Side-chain swaps in a nanobody against a bacterial transcriptional regulator

The target is the anaerobic benzoate catabolism transcriptional regulator from Bacillota.

Target sequence: MEKYANDLKKLGNNIRLHRERAGLSQEALGFKADLHRTYISQLELGQRNPSYTTLCKLANALNVSIYNLIGK

Starting nanobody, numbered sequentially along the chain: EVQLVESGGGLVQPGGSLRLSCAASGFTLRPDGIIGWVRRAPGKGEELVARIITFVGMTSYADSVKGRFTISADISKNTAYLQMNSLRVEDTAVYYCAKSERIFPFSVSDFDYWGQGTLVTVSS

In silico complex, binder last:
């Protein structure tokens, strides 16, 4: 099984992309998603493996579907 | 309450096939089907051999089983499967179905709920 698969890196890159497109700081996204800014930073760096519920909170805060955050 | 019940284990000759089933309750495989198959061979540790993330259709496999094993899910039956082909003696193990709360389980420690296991014996 692939360890530290590129999946977390891709997720982090997609979160950053959509956050920047929305004009949100990491702190502002954290406020909207009810997540700490540090957690957002760690997600964007691929250092955190979120739950499905956390992913839903992020997608809602970014006004995108979770499919926009997962994958390429 | 999340519950996972494995079935389909048994005795098979090398080169044979088996299909393991994992009946899930307490959650739905879509969208919350973050499922892995973990095996424990006699005298060895646990190995995550396959995983599926159903809502995006993503699967991955350990190198030891790539090309031989296929993980899948039947949403209507709320059941995950492990199709095991070209079985080898070294595939002998107790196979566990497991569910993760995390969307990318990469190791055994990423799984939160476990079935009781089903024994697969591959013997010539």
């Amino acid at each position: 099984m692939e360890k530290y698969a590129n999946d977390l890196k891709k997720l982090g890159n997609n979160i950053r992309l959509h956050r920047e497109r929305a004009g949100l700081s990491q702190e502002a996204l954290g406020f909207k998603a009810d997540l700490h800014r540090t957690y957002i930073s760690q997600l964007e760096l691929g250092q955190r493996n979120p739950s499905y519920t956390t992913l839903c909170k992020l997608a809602n805060a970014l006004n995108v579907s979770i499919y926009n955050l997962i994958g390429k | 309450e999340v519950q996972l019940v494995e079935s389909g284990g048994g005795l098979v000759q090398p080169g044979g096939s088996l299909r393991l089933s994992c009946a899930a309750s307490g959650f739905t495989l879509r969208p919350d089907g973050i499922i892995g198959w973990v095996r424990r061979a006699p005298g060895k540790g646990e190995e995550l051999v396959a995983r599926i993330i159903t809502f995006v259709g993503m699967t991955s496999y350990a190198d030891s089983v790539k090309g031989r094993f296929t993980i899948s899910a039947d949403i209507s039956k709320n059941t995950a499967y492990l199709q095991m082909n070209s079985l080898r003696v070294e595939d002998t193990a107790v196979y566990y179905c497991a569910k993760s709360e995390r969307i990318f389980p990469f190791s055994v420690s990423d799984f939160d709920y476990w079935g009781q296991g089903t024994l697969v014996t591959v013997s010539s």

Every structure and binding effect described here comes from computation, not from experiment.

The first step pairs R51Y with F55D in the nanobody's CDR2 loop, and it ranks worse than the starting sequence. Binder Arg51 originally rests against target Met1, while binder Phe55 lies on a hydrophobic patch of target Tyr52, Leu55, Ile66, Tyr67 and Ile70. The variant has no reliably modelled pose, but a charged aspartate is a plausible misfit for that greasy surface. The start remains the parent sequence, the best design so far, from which the next variant is made.

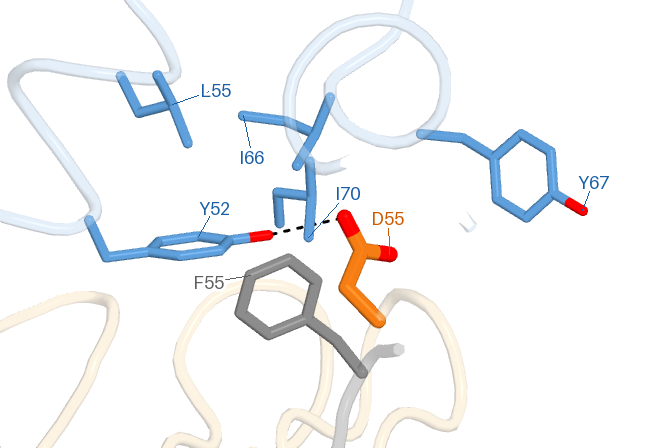
F55D beside target Tyr52, Leu55, Ile66, Tyr67 and Ile70, with the old side chain gray, the new one orange and target residues blue. In every panel, a dashed line is a polar contact in that particular model; the description keeps to bonds found in a majority of the models.

Next come D32M in CDR1 and F106Y in CDR3, which together rank about level with the parent sequence. Binder Met32 leans on target Tyr52, which the aspartate only grazed. Binder Tyr106 leaves target Leu8 for Glu2, Lys3 and Tyr4, hydrogen bonding to the backbone of the last two. The gains may simply offset the lost hydrophobic contact, and neither swap is kept.

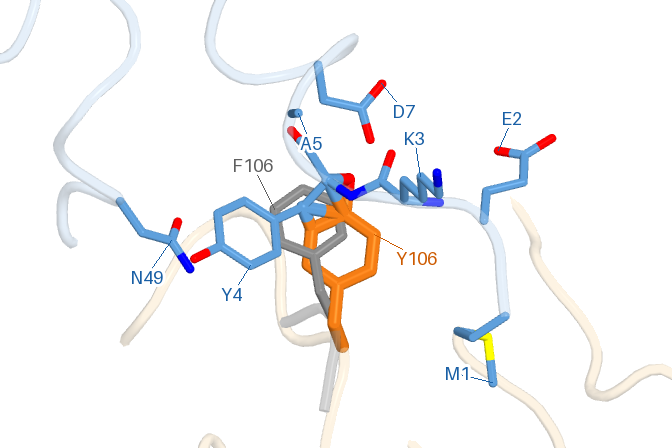
F106Y with target residues Met1 through Ala5, Asp7 and Asn49.

Combining P31G with F55R is computed to be strongly unfavorable. In the parent sequence, binder Pro31 and Phe55 both touch target Tyr52. The variant cannot be placed with confidence, but glycine could loosen CDR1, and arginine would bring a charge to the hydrophobic patch.

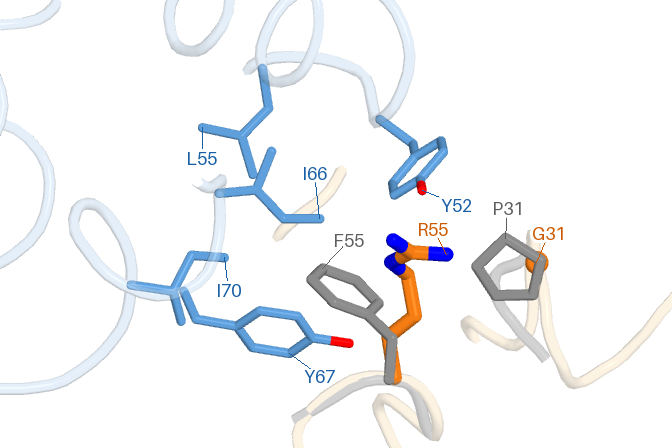
F55R and P31G laid onto the parent's pose, near target Tyr52, Leu55, Ile66, Tyr67 and Ile70.

With D32I and F104H, the design ranks far worse. Binder Asp32 has little contact to lose, whereas Phe104 in CDR3 sits among target Asp7, Leu8, Leu11 and Ile70. The new contacts are uncertain, though a smaller, more polar histidine would probably suit this largely nonpolar site less well.

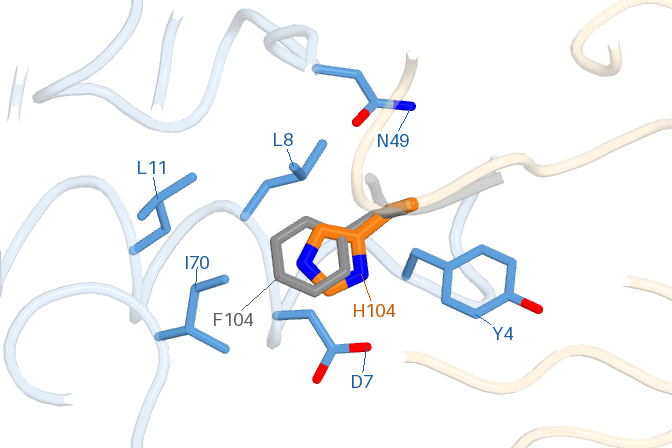
F104H among target Tyr4, Asp7, Leu8, Leu11, Asn49 and Ile70.

Two CDR3 swaps, R102I and F104L, also rank far below the parent sequence. They replace the arginine lying against target Asn49 and the ring beside target Leu8, and no dependable pose emerges. Leucine is still hydrophobic, so the site may need phenylalanine's size and flat shape, although losing binder Arg102 could matter too.

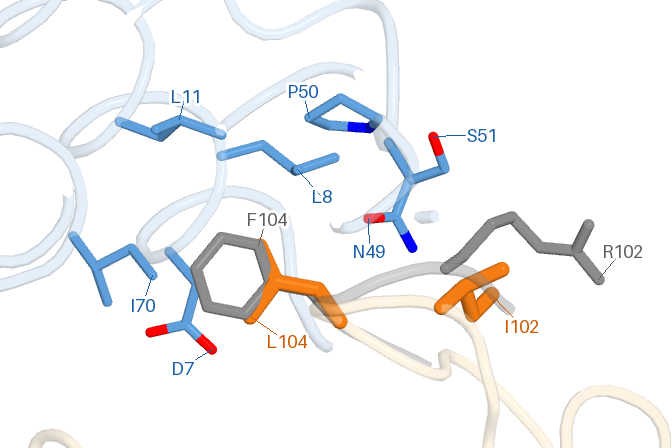
F104L and R102I with target Asp7, Leu8, Leu11, Asn49, Pro50, Ser51 and Ile70.

The following step, F55W with R102S, is computed to be very unfavorable. Tryptophan may be too bulky for the phenylalanine's place around target Ile66 and Tyr67, and serine too short to cover target Asn49 as arginine does. Without a trustworthy structure, both ideas remain conjecture.

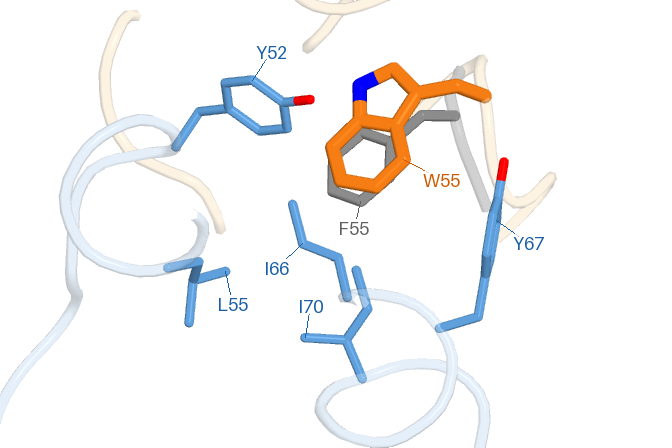
F55W against target Tyr52, Leu55, Ile66, Tyr67 and Ile70.

R51I together with P105Y ranks much worse. Binder Arg51 contacts target Met1 and binder Pro105 only brushes target Asn49, so the old contacts hardly explain the drop, and the new ones are unresolved. One possibility is that proline's rigid backbone holds the neighboring binder Phe104 in position.

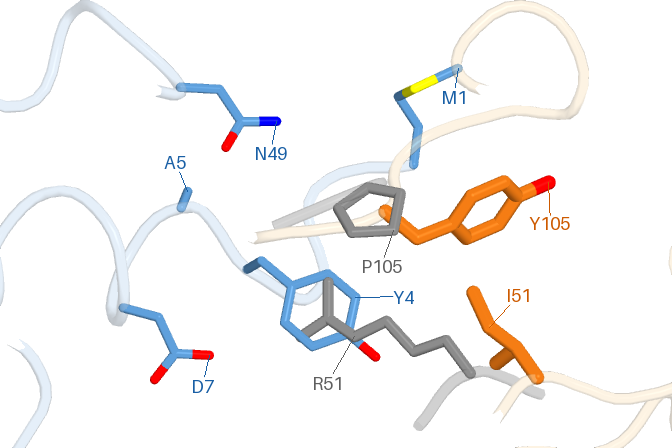
R51I and P105Y near target Met1, Tyr4, Ala5, Asp7 and Asn49.

The pair D32N and F55L ranks better, and this variant becomes the parent sequence. Binder Asn32, now uncharged, settles against target Tyr52. Binder Leu55 keeps target Ile66, Tyr67 and Ile70, but gives up target Tyr52, target Leu55 and a backbone hydrogen bond to Tyr67.

The interface shifts elsewhere too. Binder Ile53 and Met58 gain target Tyr4, and binder Ile103 gains target Ser51, while binder Leu48 loses target Met1 and binder Val56 loses target Tyr67. A smaller hydrophobic residue may let the nanobody seat itself better, but neither swap can take the credit alone.

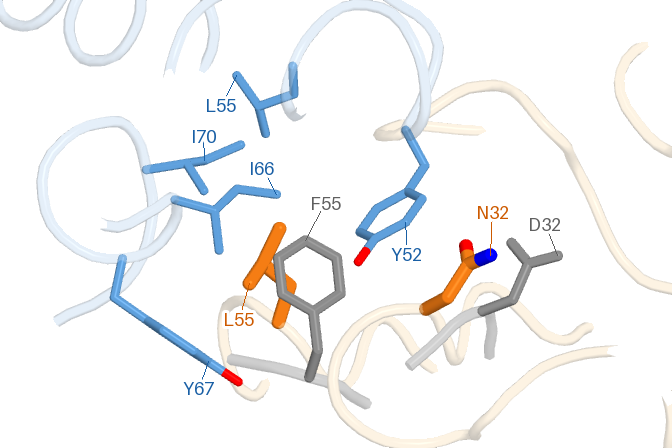
F55L and D32N beside target Tyr52, Leu55, Ile66, Tyr67 and Ile70.

On that background, R51S and V56L in CDR2 are computed to be favorable, and both are carried forward. Binder Arg51 by now only skims target Lys3 and Tyr4, and serine just skims Tyr4. Binder Leu56 rests on target Ile70, as valine did. These local contacts explain little, so the benefit may be indirect: binder Phe104 and Phe106 now press against target Asn49, and binder Pro105 trades a backbone hydrogen bond with target Tyr4 for packing against it.

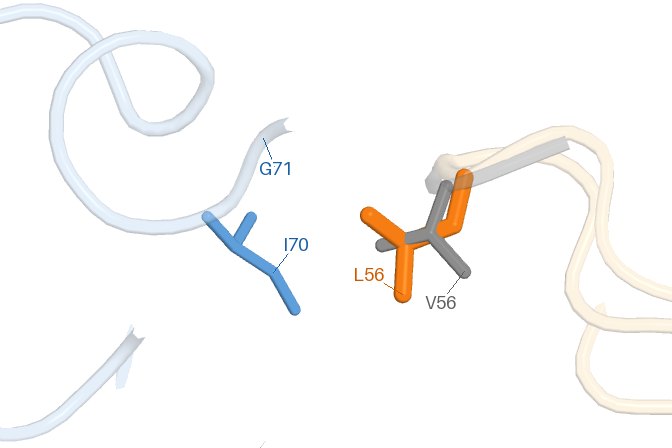
V56L next to target Ile70 and Gly71.

Making L55F alongside R102Q ranks worse. The restored phenylalanine regains its broad footprint and its backbone hydrogen bond to target Tyr67. Binder Gln102 stays against target Asn49 and adds a hydrogen bond to it, while binder Met58 loses target Asp7. The added contacts do not account for the result, a reminder that touching more of the target need not improve a design.

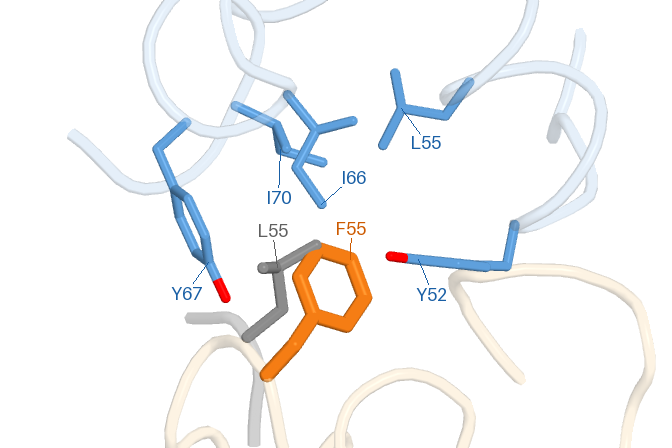
L55F with target Tyr52, Leu55, Ile66, Tyr67 and Ile70.

A step with two arginines, N32R and F104R, comes out far worse. In the parent sequence, binder Asn32 meets target Tyr52, and binder Phe104 nestles among target Tyr4, Asp7, Leu8, Asn49 and Ile70. The variant's pose is uncertain, but burying a positive charge where that ring sits would likely be costly.

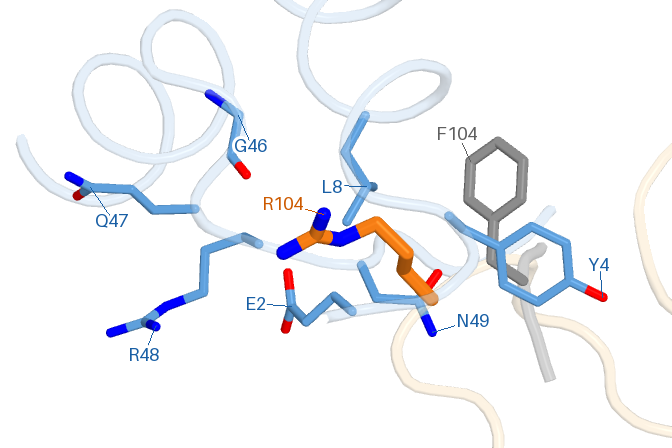
F104R laid onto the parent's pose, with target Glu2, Tyr4, Leu8 and Gly46 through Asn49.

I53Y plus F104Y is computed to be highly unfavorable. Binder Ile53 and Phe104 both contact target Tyr4 beforehand, and no reliable arrangement is found afterward. The added hydroxyl at position 104 may lack room or a partner, or the larger ring at 53 may crowd target Tyr4.

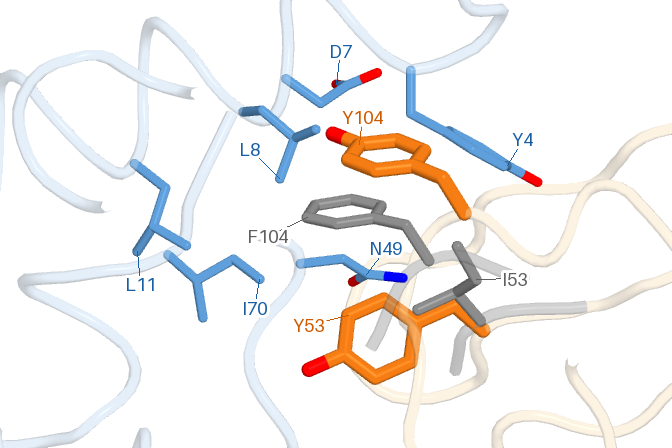
F104Y and I53Y laid onto the parent's pose, among target Tyr4, Asp7, Leu8, Leu11, Asn49 and Ile70.

The swaps R30I and P105Y rank far worse as well. Binder Arg30 scarcely reaches target Tyr67, whereas binder Pro105 lies against target Tyr4. Their replacements cannot be located with confidence. P105Y has now accompanied a large drop with two different partners, which casts suspicion on it without isolating it.

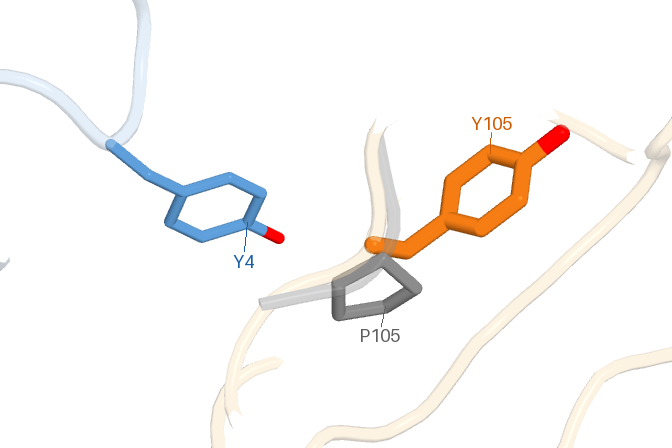
P105Y beside target Tyr4.

F106W and D110L, both in CDR3, rank better and join the parent sequence. Tryptophan keeps the phenylalanine's contacts with target Tyr4, Leu8 and Asn49 and extends to Met1. Binder Leu110 lightly touches target Asn49, where the aspartate had no steady contact, and binder Ile103 gains a backbone hydrogen bond to that same residue. The wider ring plausibly covers more surface, though removing the charge at 110 may also help.

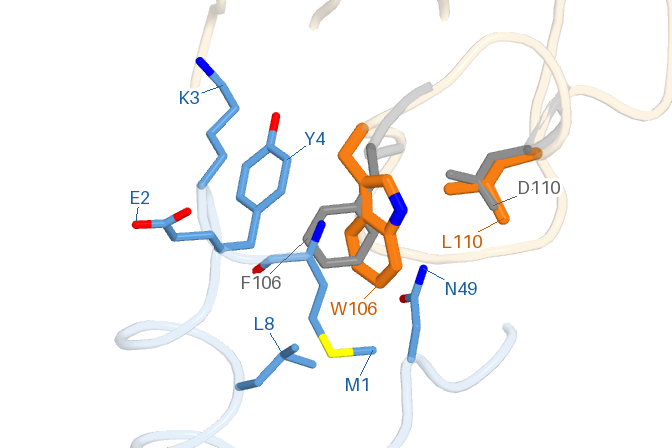
F106W and D110L with target Met1 through Tyr4, Leu8 and Asn49.

Against this parent sequence, N32F with P105S ranks much worse. The swaps replace binder Asn32, on target Tyr52, and binder Pro105, on target Tyr4, leaving no convincing pose. Serine is small, so the trouble at 105 may be lost rigidity more than added bulk, although a large ring at 32 could also interfere.

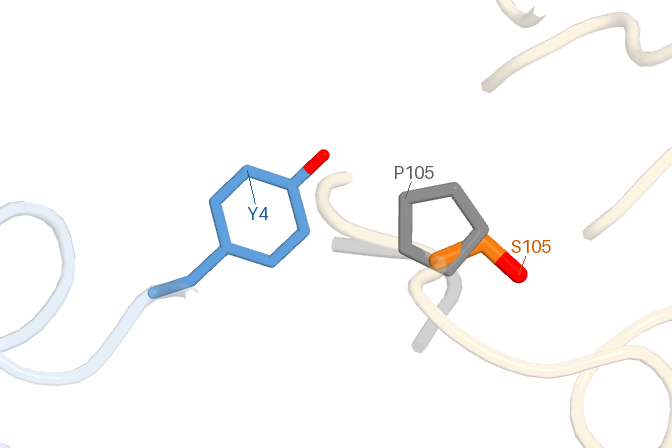
P105S next to target Tyr4.

Pairing L55F with W106L is computed to be strongly unfavorable. Binder Phe55 picks up target Tyr52 and Leu55 but drops Ile66. Binder Leu106 retains only target Tyr4, losing Met1, Leu8 and Asn49, and the backbone hydrogen bond from binder Ile103 to target Asn49 disappears. Leucine seems too small to span the tryptophan's site, though L55F may share the blame.

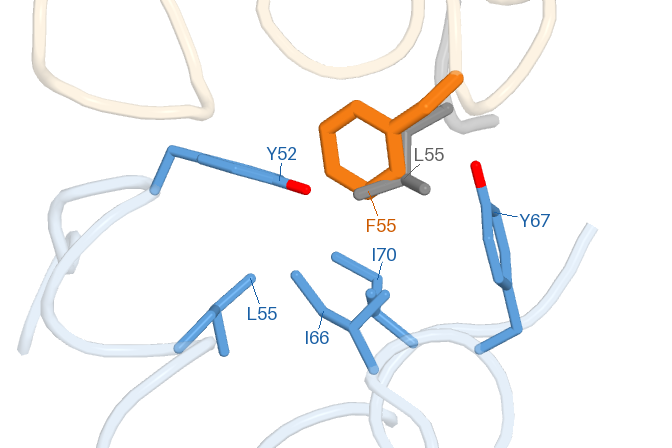
L55F near target Tyr52, Leu55, Ile66, Tyr67 and Ile70.

The best design overall carries D32N, R51S, F55L, V56L, F106W and D110L. It ranks far better than the start, and its interface is predicted with confidence.

Final sequence: EVQLVESGGGLVQPGGSLRLSCAASGFTLRPNGIIGWVRRAPGKGEELVASIITLLGMTSYADSVKGRFTISADISKNTAYLQMNSLRVEDTAVYYCAKSERIFPWSVSLFDYWGQGTLVTVSS

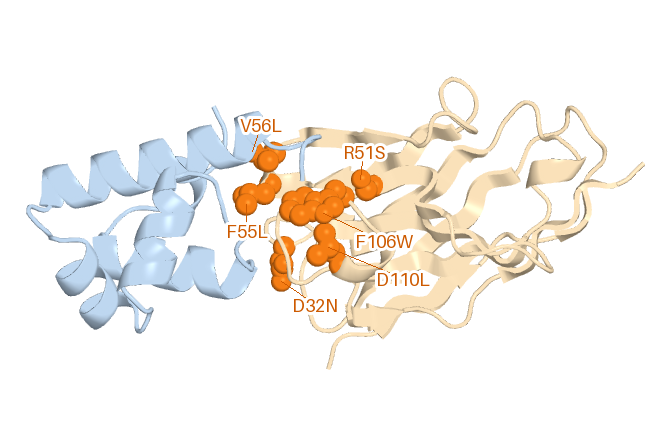
The whole final complex, with the target pale blue, the binder pale orange and side chains that differ from the start as orange spheres.

For this target, the predictions favor a binder built around a hydrophobic CDR3. Binder Ile103 lies along target Pro50, Ser51 and Tyr52, and the backbones of binder Glu101 and Ile103 hydrogen bond to those of target Tyr52 and Pro50, respectively. Around target Tyr4, Leu8 and Asn49, the preferred set is arginine at 102, phenylalanine at 104, proline at 105 and a large aromatic, tryptophan, at 106. In CDR2, they favor leucines at 55 and 56 for the patch around target Ile70, with binder Ile53 and Met58 on target Tyr4. In CDR1, Pro31 and a neutral Asn32 cover target Tyr52.

The predictions argue against a charged residue or tryptophan at binder position 55, replacing Phe104 or Pro105, and shrinking 106 to leucine. Because every swap comes with a partner, these preferences are inferences, firmest where several different pairs agree.